User: What surface does this antibody Fv cover on its target, a YCII-like protein from Pseudomonadota?

Target: MYVVSLSYIVPLEEVEPHVPAHMAWLEQSYEAGIFLASGRKVPRTGGVILAQGERAALERCLREDPFAVHNLAAYEITEFVASKTVPGLDALKE

Starting Fv: VH: EVQLVQSGAEVKKPGSSVKVSCKASGGSFSLDEISWVRQAPGQGLEWMGGILPGIGRTNYAQKFQGRVTITADESTSTAYMELSSLRSEDTAVYYCARVYPWFLIYYSWGQGTLVTVSS VL: NFMLTQPHSVSESPGKTVTISCTRSSGSVRDEGVYWYQQRPGSAPTTVIYRAGSRPSGVPDRFSGSIDSSSNSASLTISGLKTEDEADYYCQSSDDYTDDTVFGGGTKLTVL

Reply: It covers a helical stretch, neighbouring strands and a loop. The target's helical part offers acidic Glu13 and Glu16 and a nonpolar patch around Val19, Pro20 and Met23, while a strand and the loop present basic Arg40 and Arg44.

The binder's heavy chain (HC) meets the nonpolar patch with Tyr100 and Phe103 and lays Trp102 on the strands. Its light chain (LC) mainly pairs charges, with arginines facing the glutamates and aspartates facing the target's arginines. Numbering is sequential along each chain.

All structures here are computed, and each outcome comes from comparing predicted interfaces, with nothing measured. Every step is judged against the reference, the best design so far.

User: What does HC Y100M do?

Reply: The design is predicted to bind more weakly. HC Tyr100, in CDR-H3, rests against target Val19, Pro20 and Met23, whereas the methionine variant has no reliable pose. A flexible chain may be a poor substitute for a broad ring on this patch.

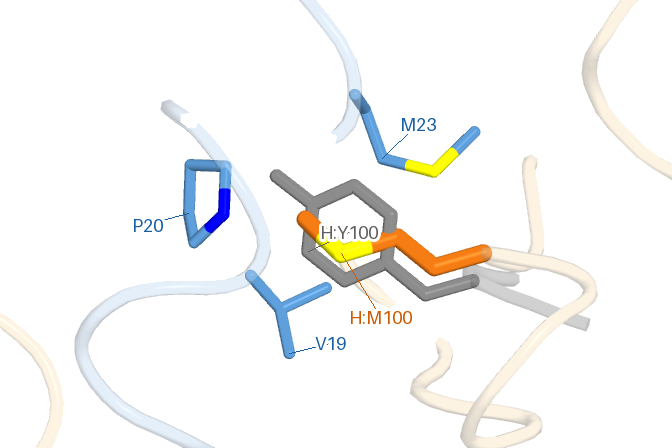
HC Y100M is shown with the old side chain gray, the new one orange, and target Val19, Pro20 and Met23 blue. Dashes in these pictures mark polar contacts in a single prediction; some don't hold up in repeat predictions, and the text doesn't count them.

User: And LC R30N, in CDR-L1?

Reply: Predicted binding stays about the same. Asparagine gives up the arginine's salt bridge to target Glu13, while a bridge appears between LC Glu32 and target Arg44. These may offset each other, or the original pair may contribute little. The change is not kept.

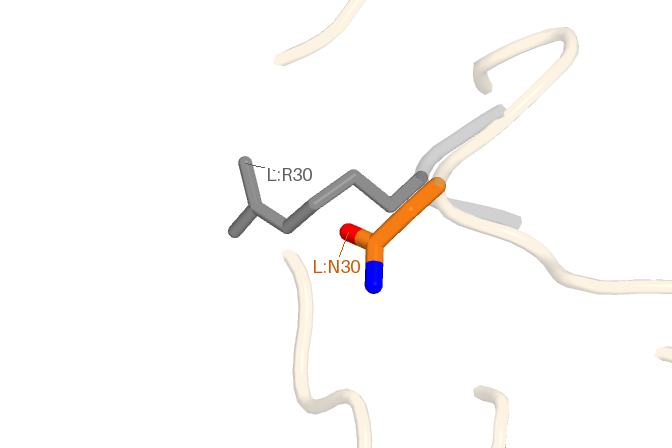
LC R30N is shown with the old binder laid onto the new pose.

User: How does HC I105P fare?

Reply: It is predicted to bind more weakly. HC Ile105 has no steady hold on the target, and the proline variant cannot be placed with confidence, so contacts do not explain this. Proline restricts the backbone and might distort CDR-H3.

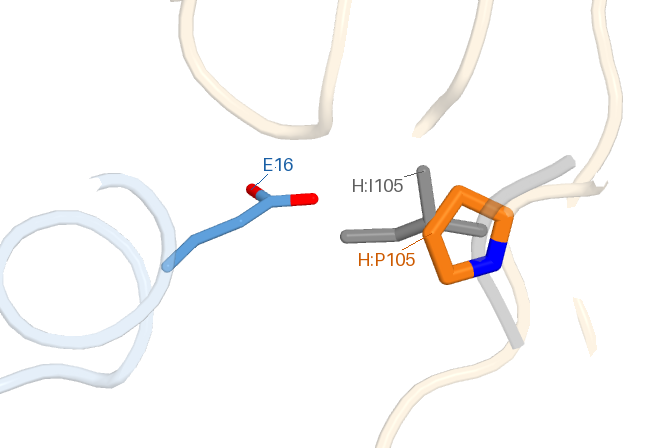
HC I105P is shown with target Glu16.

User: What about LC D100A?

Reply: Modelled binding is essentially unchanged. Neither residue at this CDR-L3 position keeps contact with the target. LC Glu32 and Asp99 gain salt bridges to target Arg44, but without evident benefit, and the reference stands.

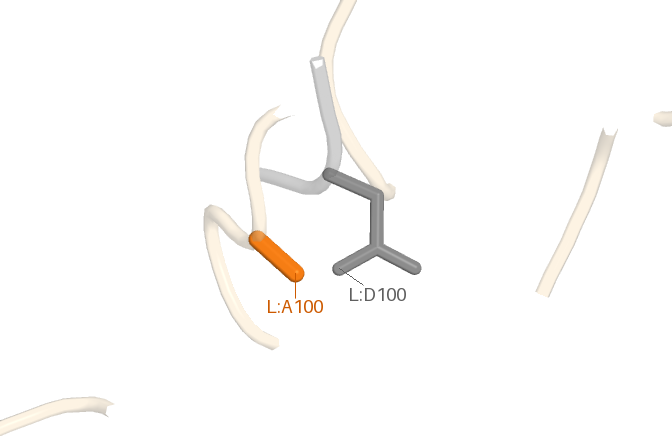
LC D100A is seen close up.

User: What follows from LC S54L?

Reply: The predicted affinity is much as before. LC Ser54, in CDR-L2, only grazes target Glu13 and Pro17. The pose with leucine is uncertain, so what the larger side chain touches is unclear. Serine stays.

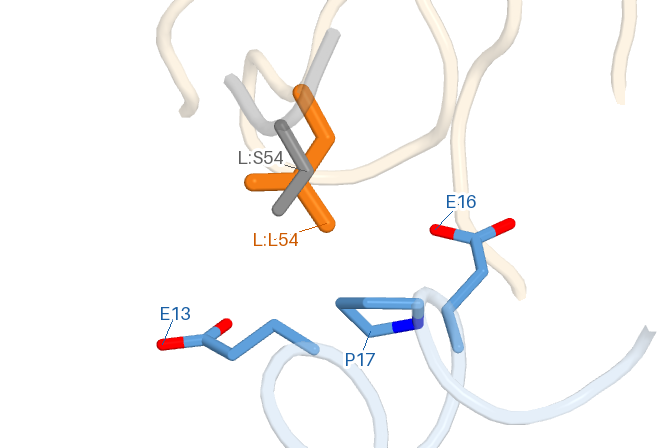
LC S54L is shown with target Glu13, Glu16 and Pro17.

User: And HC Y100F?

Reply: This variant is expected to bind more weakly. Phenylalanine keeps the ring that tyrosine sets against target Val19, Pro20 and Met23, yet yields no dependable pose. The hydroxyl may therefore matter, although no hydrogen bond to the target accounts for it.

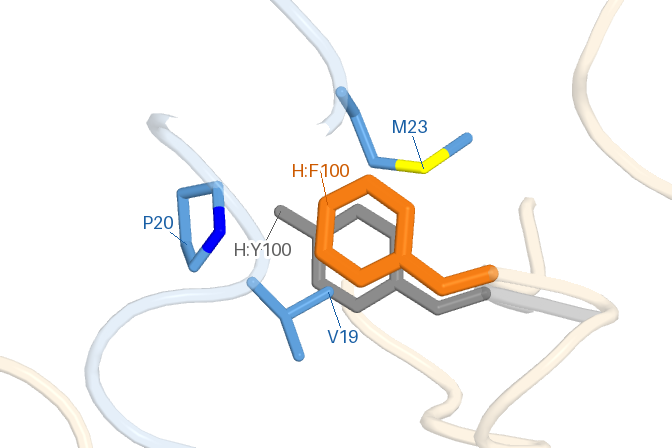
HC Y100F appears beside target Val19, Pro20 and Met23.

User: What happens with LC A52L?

Reply: With leucine, the Fv is predicted to bind more weakly. LC Ala52, in CDR-L2, sits against target Glu13, and the variant's placement is doubtful. A bulky nonpolar group may fit poorly beside this acidic stretch.

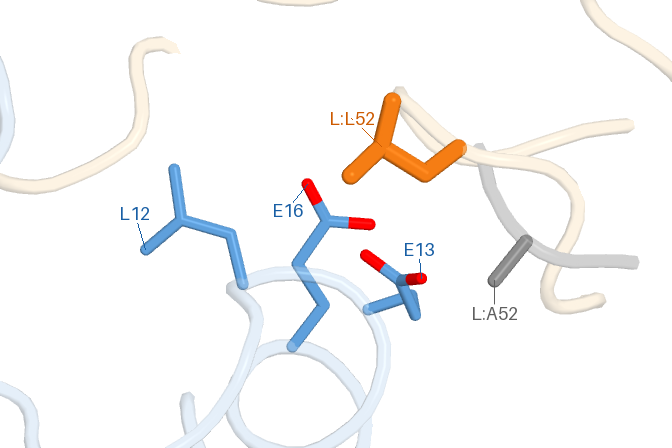
LC A52L is shown with target Leu12, Glu13 and Glu16.

User: What does LC E32Y do?

Reply: The design is predicted to bind far more tightly and becomes the reference. LC Glu32, in CDR-L1, has no lasting target contact, and tyrosine merely brushes target Arg44. Elsewhere, HC Phe103 gains a backbone hydrogen bond to that arginine and LC Asp96 packs against it, while LC Ala52 loses contact with target Glu13. The tyrosine's own contact seems too slight for so large a gain, which suggests that it helps neighbouring loops settle around the arginine.

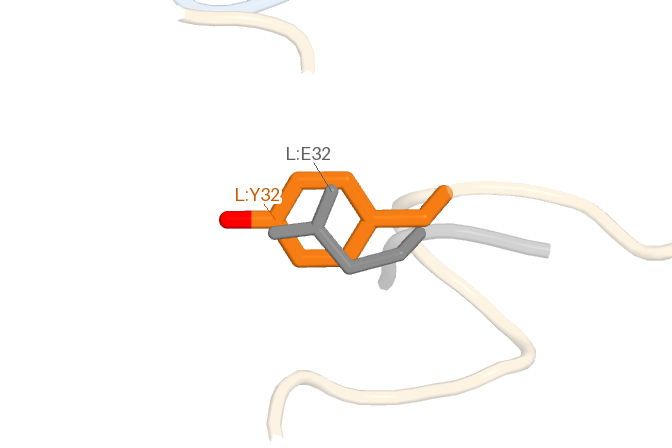
LC E32Y is seen close up.

User: With LC Tyr32 in place, what about HC W102L?

Reply: It is predicted to bind far more weakly. HC Trp102, in CDR-H3, spans target Gly39, Arg40 and Gly47, but leucine reaches only the arginine. LC Arg51 also loses packing against target Glu13. Glycines leave the backbone exposed, and a flat indole probably covers that surface as a short, branched chain cannot.

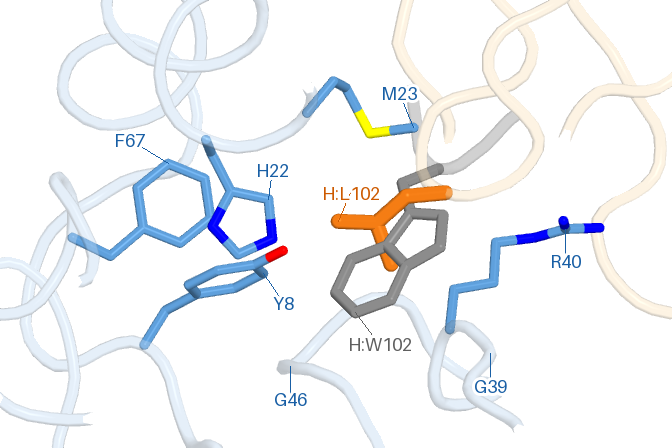
HC W102L is shown among target residues including Tyr8, Gly39, Arg40 and Gly46.

User: How does HC Y100H compare?

Reply: The prediction has it binding far more weakly. Tyrosine's packing on target Val19, Pro20 and Met23 gives way to an unresolved pose. Histidine is aromatic, but smaller and more polar, which probably suits this patch badly.

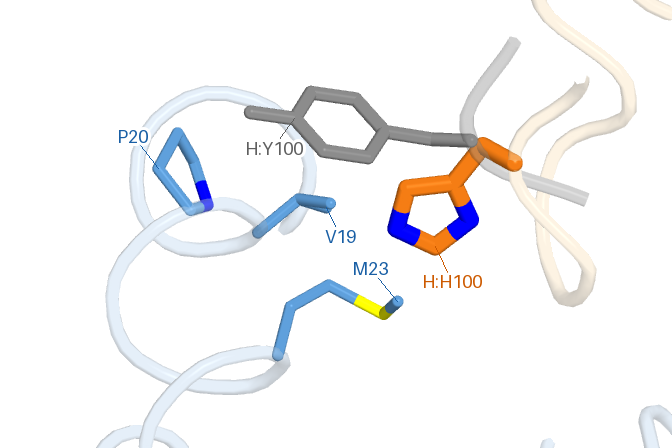
HC Y100H is shown with target Val19, Pro20 and Met23.

User: And LC D31E?

Reply: Predicted binding holds level, so aspartate stays. This CDR-L1 residue trades a glancing contact with target Leu12 for an equally faint one with target Pro43. With the charge preserved, the extra length seems to matter little at the interface's edge.

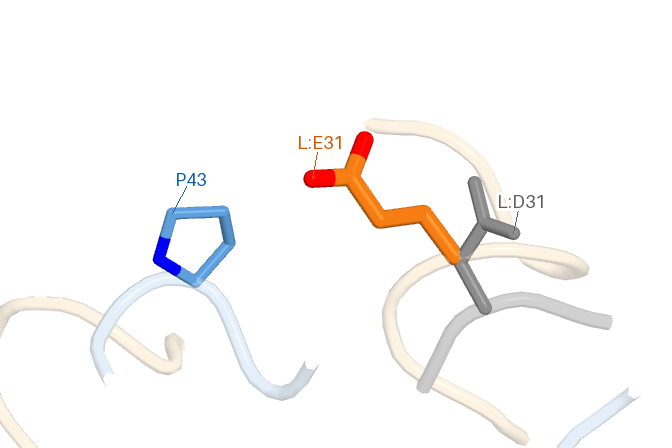
LC D31E appears beside target Pro43.

User: What comes of HC Y100V?

Reply: The valine variant is predicted to bind far more weakly. It has no trustworthy pose, and its short side chain presumably cannot cover target Val19, Pro20 and Met23 as tyrosine does. Taken with methionine, phenylalanine and histidine, this suggests that neither nonpolar character nor a ring alone is enough.

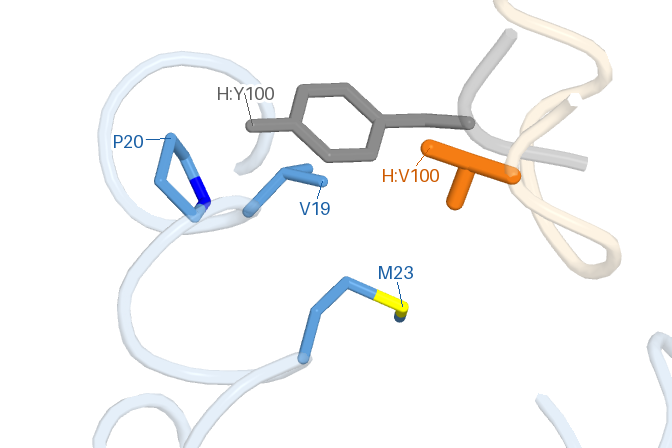
HC Y100V is drawn with target Val19, Pro20 and Met23.

User: What about HC L104F?

Reply: This design is predicted to bind more tightly and is the new reference. Before the change, HC Leu104 in CDR-H3 only skims target Arg44. Phenylalanine packs against both target Arg40 and Arg44, and LC Tyr97 gains contact with target Pro43. An aromatic face can lie along an arginine's chain or its flat, charged tip, which may explain the gain.

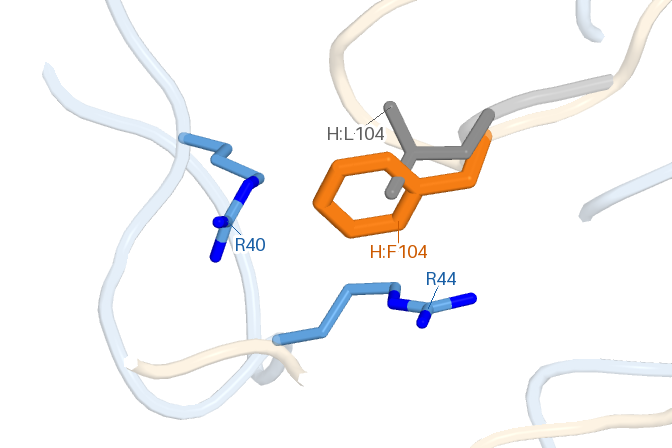
HC L104F is shown with target Arg40 and Arg44.

User: And HC F104D, at the same position?

Reply: It is expected to bind far more weakly, so phenylalanine stays. Aspartate forms a salt bridge with target Arg44, but the ring's packing on both arginines is gone. HC Phe103 and LC Tyr32 also lose backbone hydrogen bonds to target Arg44, and LC Tyr35 loses packing against target Glu16. Matching the charge apparently cannot replace the ring and the contacts around it.

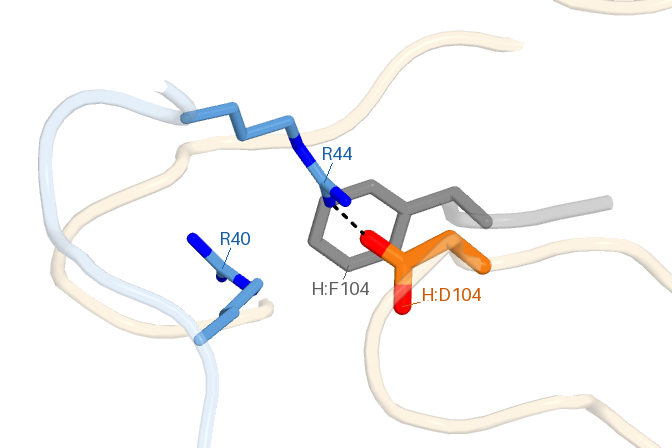
HC F104D is shown with target Arg40 and Arg44.

User: What does LC D99S do?

Reply: With serine, the Fv is predicted to bind more tightly, and the change joins the reference. At this CDR-L3 position, a salt bridge to target Arg40 becomes a hydrogen bond. That swap alone does not explain the gain, but a neutral hydroxyl may cost less to strip of water, or ease repulsion in an aspartate-rich loop.

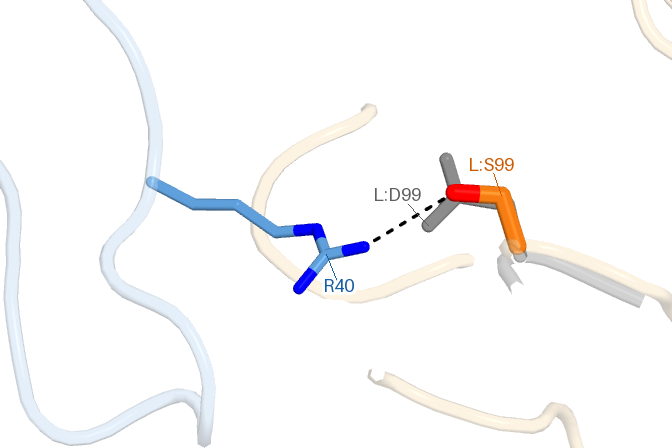
LC D99S appears beside target Arg40.

User: How does LC R51K fare?

Reply: It is predicted to bind more weakly. LC Arg51, in CDR-L2, lies against target Leu12 and Glu16, whereas lysine lies against target Glu13 and Glu16. Both are positive, so arginine's broader shape and its contact with the leucine are the likelier difference.

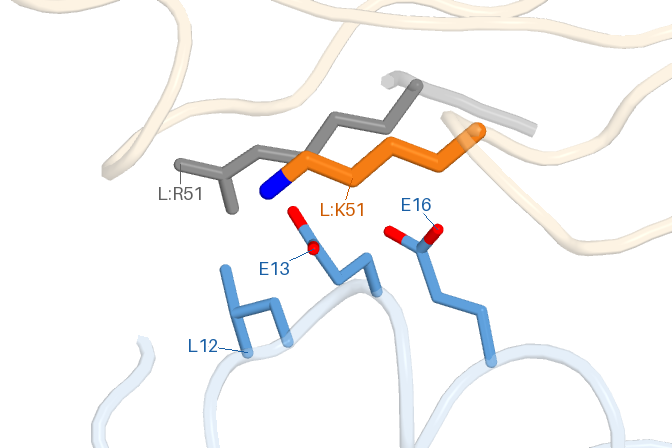
LC R51K is shown with target Leu12, Glu13 and Glu16.

User: And LC P56A?

Reply: No real shift in binding is predicted. Neither proline nor alanine at this CDR-L2 position engages the target steadily, and the reference keeps proline.

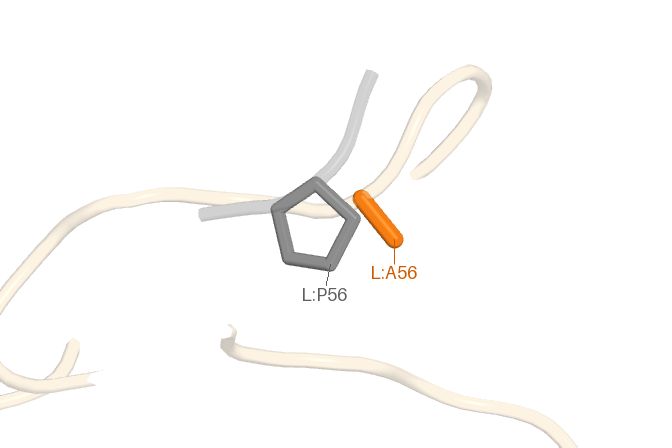
LC P56A is seen close up.

User: What about HC I55T?

Reply: Computed binding is about equal to the reference's, and isoleucine stays. This CDR-H2 position has no persistent target contact with either residue, which may be why a smaller, more polar one is tolerated.

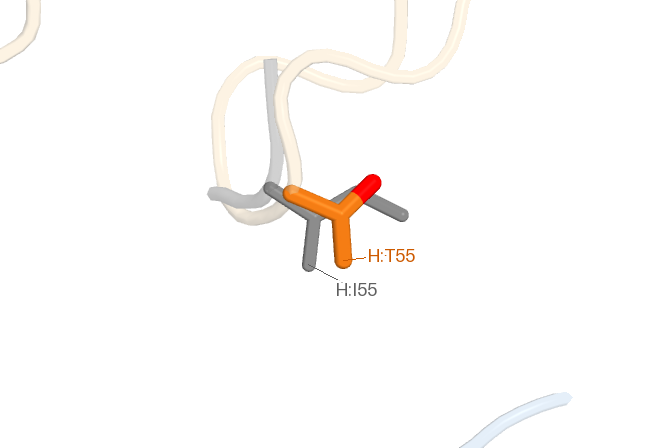
HC I55T is seen close up.

User: Which design is best overall?

Reply: The one carrying LC E32Y, HC L104F and LC D99S. It is predicted to bind far more tightly than the start, with a confidently modelled interface.

Its sequence: VH: EVQLVQSGAEVKKPGSSVKVSCKASGGSFSLDEISWVRQAPGQGLEWMGGILPGIGRTNYAQKFQGRVTITADESTSTAYMELSSLRSEDTAVYYCARVYPWFFIYYSWGQGTLVTVSS VL: NFMLTQPHSVSESPGKTVTISCTRSSGSVRDYGVYWYQQRPGSAPTTVIYRAGSRPSGVPDRFSGSIDSSSNSASLTISGLKTEDEADYYCQSSDDYTSDTVFGGGTKLTVL

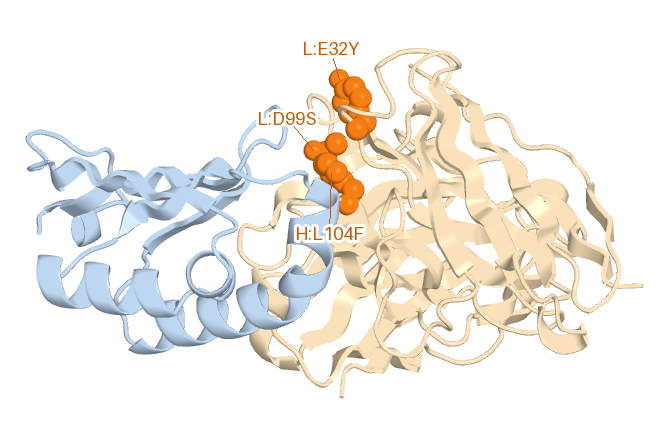
The whole final complex is shown with the target pale blue, the binder pale orange and the side chains that differ from the start as orange spheres.

User: What does this target want from a binder?

Reply: The predictions favor an aromatic CDR-H3. That means HC Tyr100 on target Val19, Pro20 and Met23, HC Trp102 across target Gly39, Arg40 and Gly47, and HC Phe104 against target Arg40 and Arg44. HC Phe103 adds packing around target Tyr8 and Val19, as HC Leu31 does on target Leu26, Glu27 and Tyr30, though neither is varied here.

On the LC, they favor tyrosine over glutamate at position 32 near target Arg44, serine over aspartate at 99 beside target Arg40, and arginine over lysine at 51 against target Leu12 and Glu16. LC Tyr35 and Asp96, also unvaried, supply polar contacts to target Arg44.

They argue against replacing HC Tyr100, even with phenylalanine, shrinking HC Trp102, or putting proline at HC 105 or leucine at LC 52. Above all, they caution against choosing residues by charge alone: at HC 104 and LC 99, the target's arginines are predicted to prefer an aromatic ring and a small hydroxyl, respectively, to an aspartate.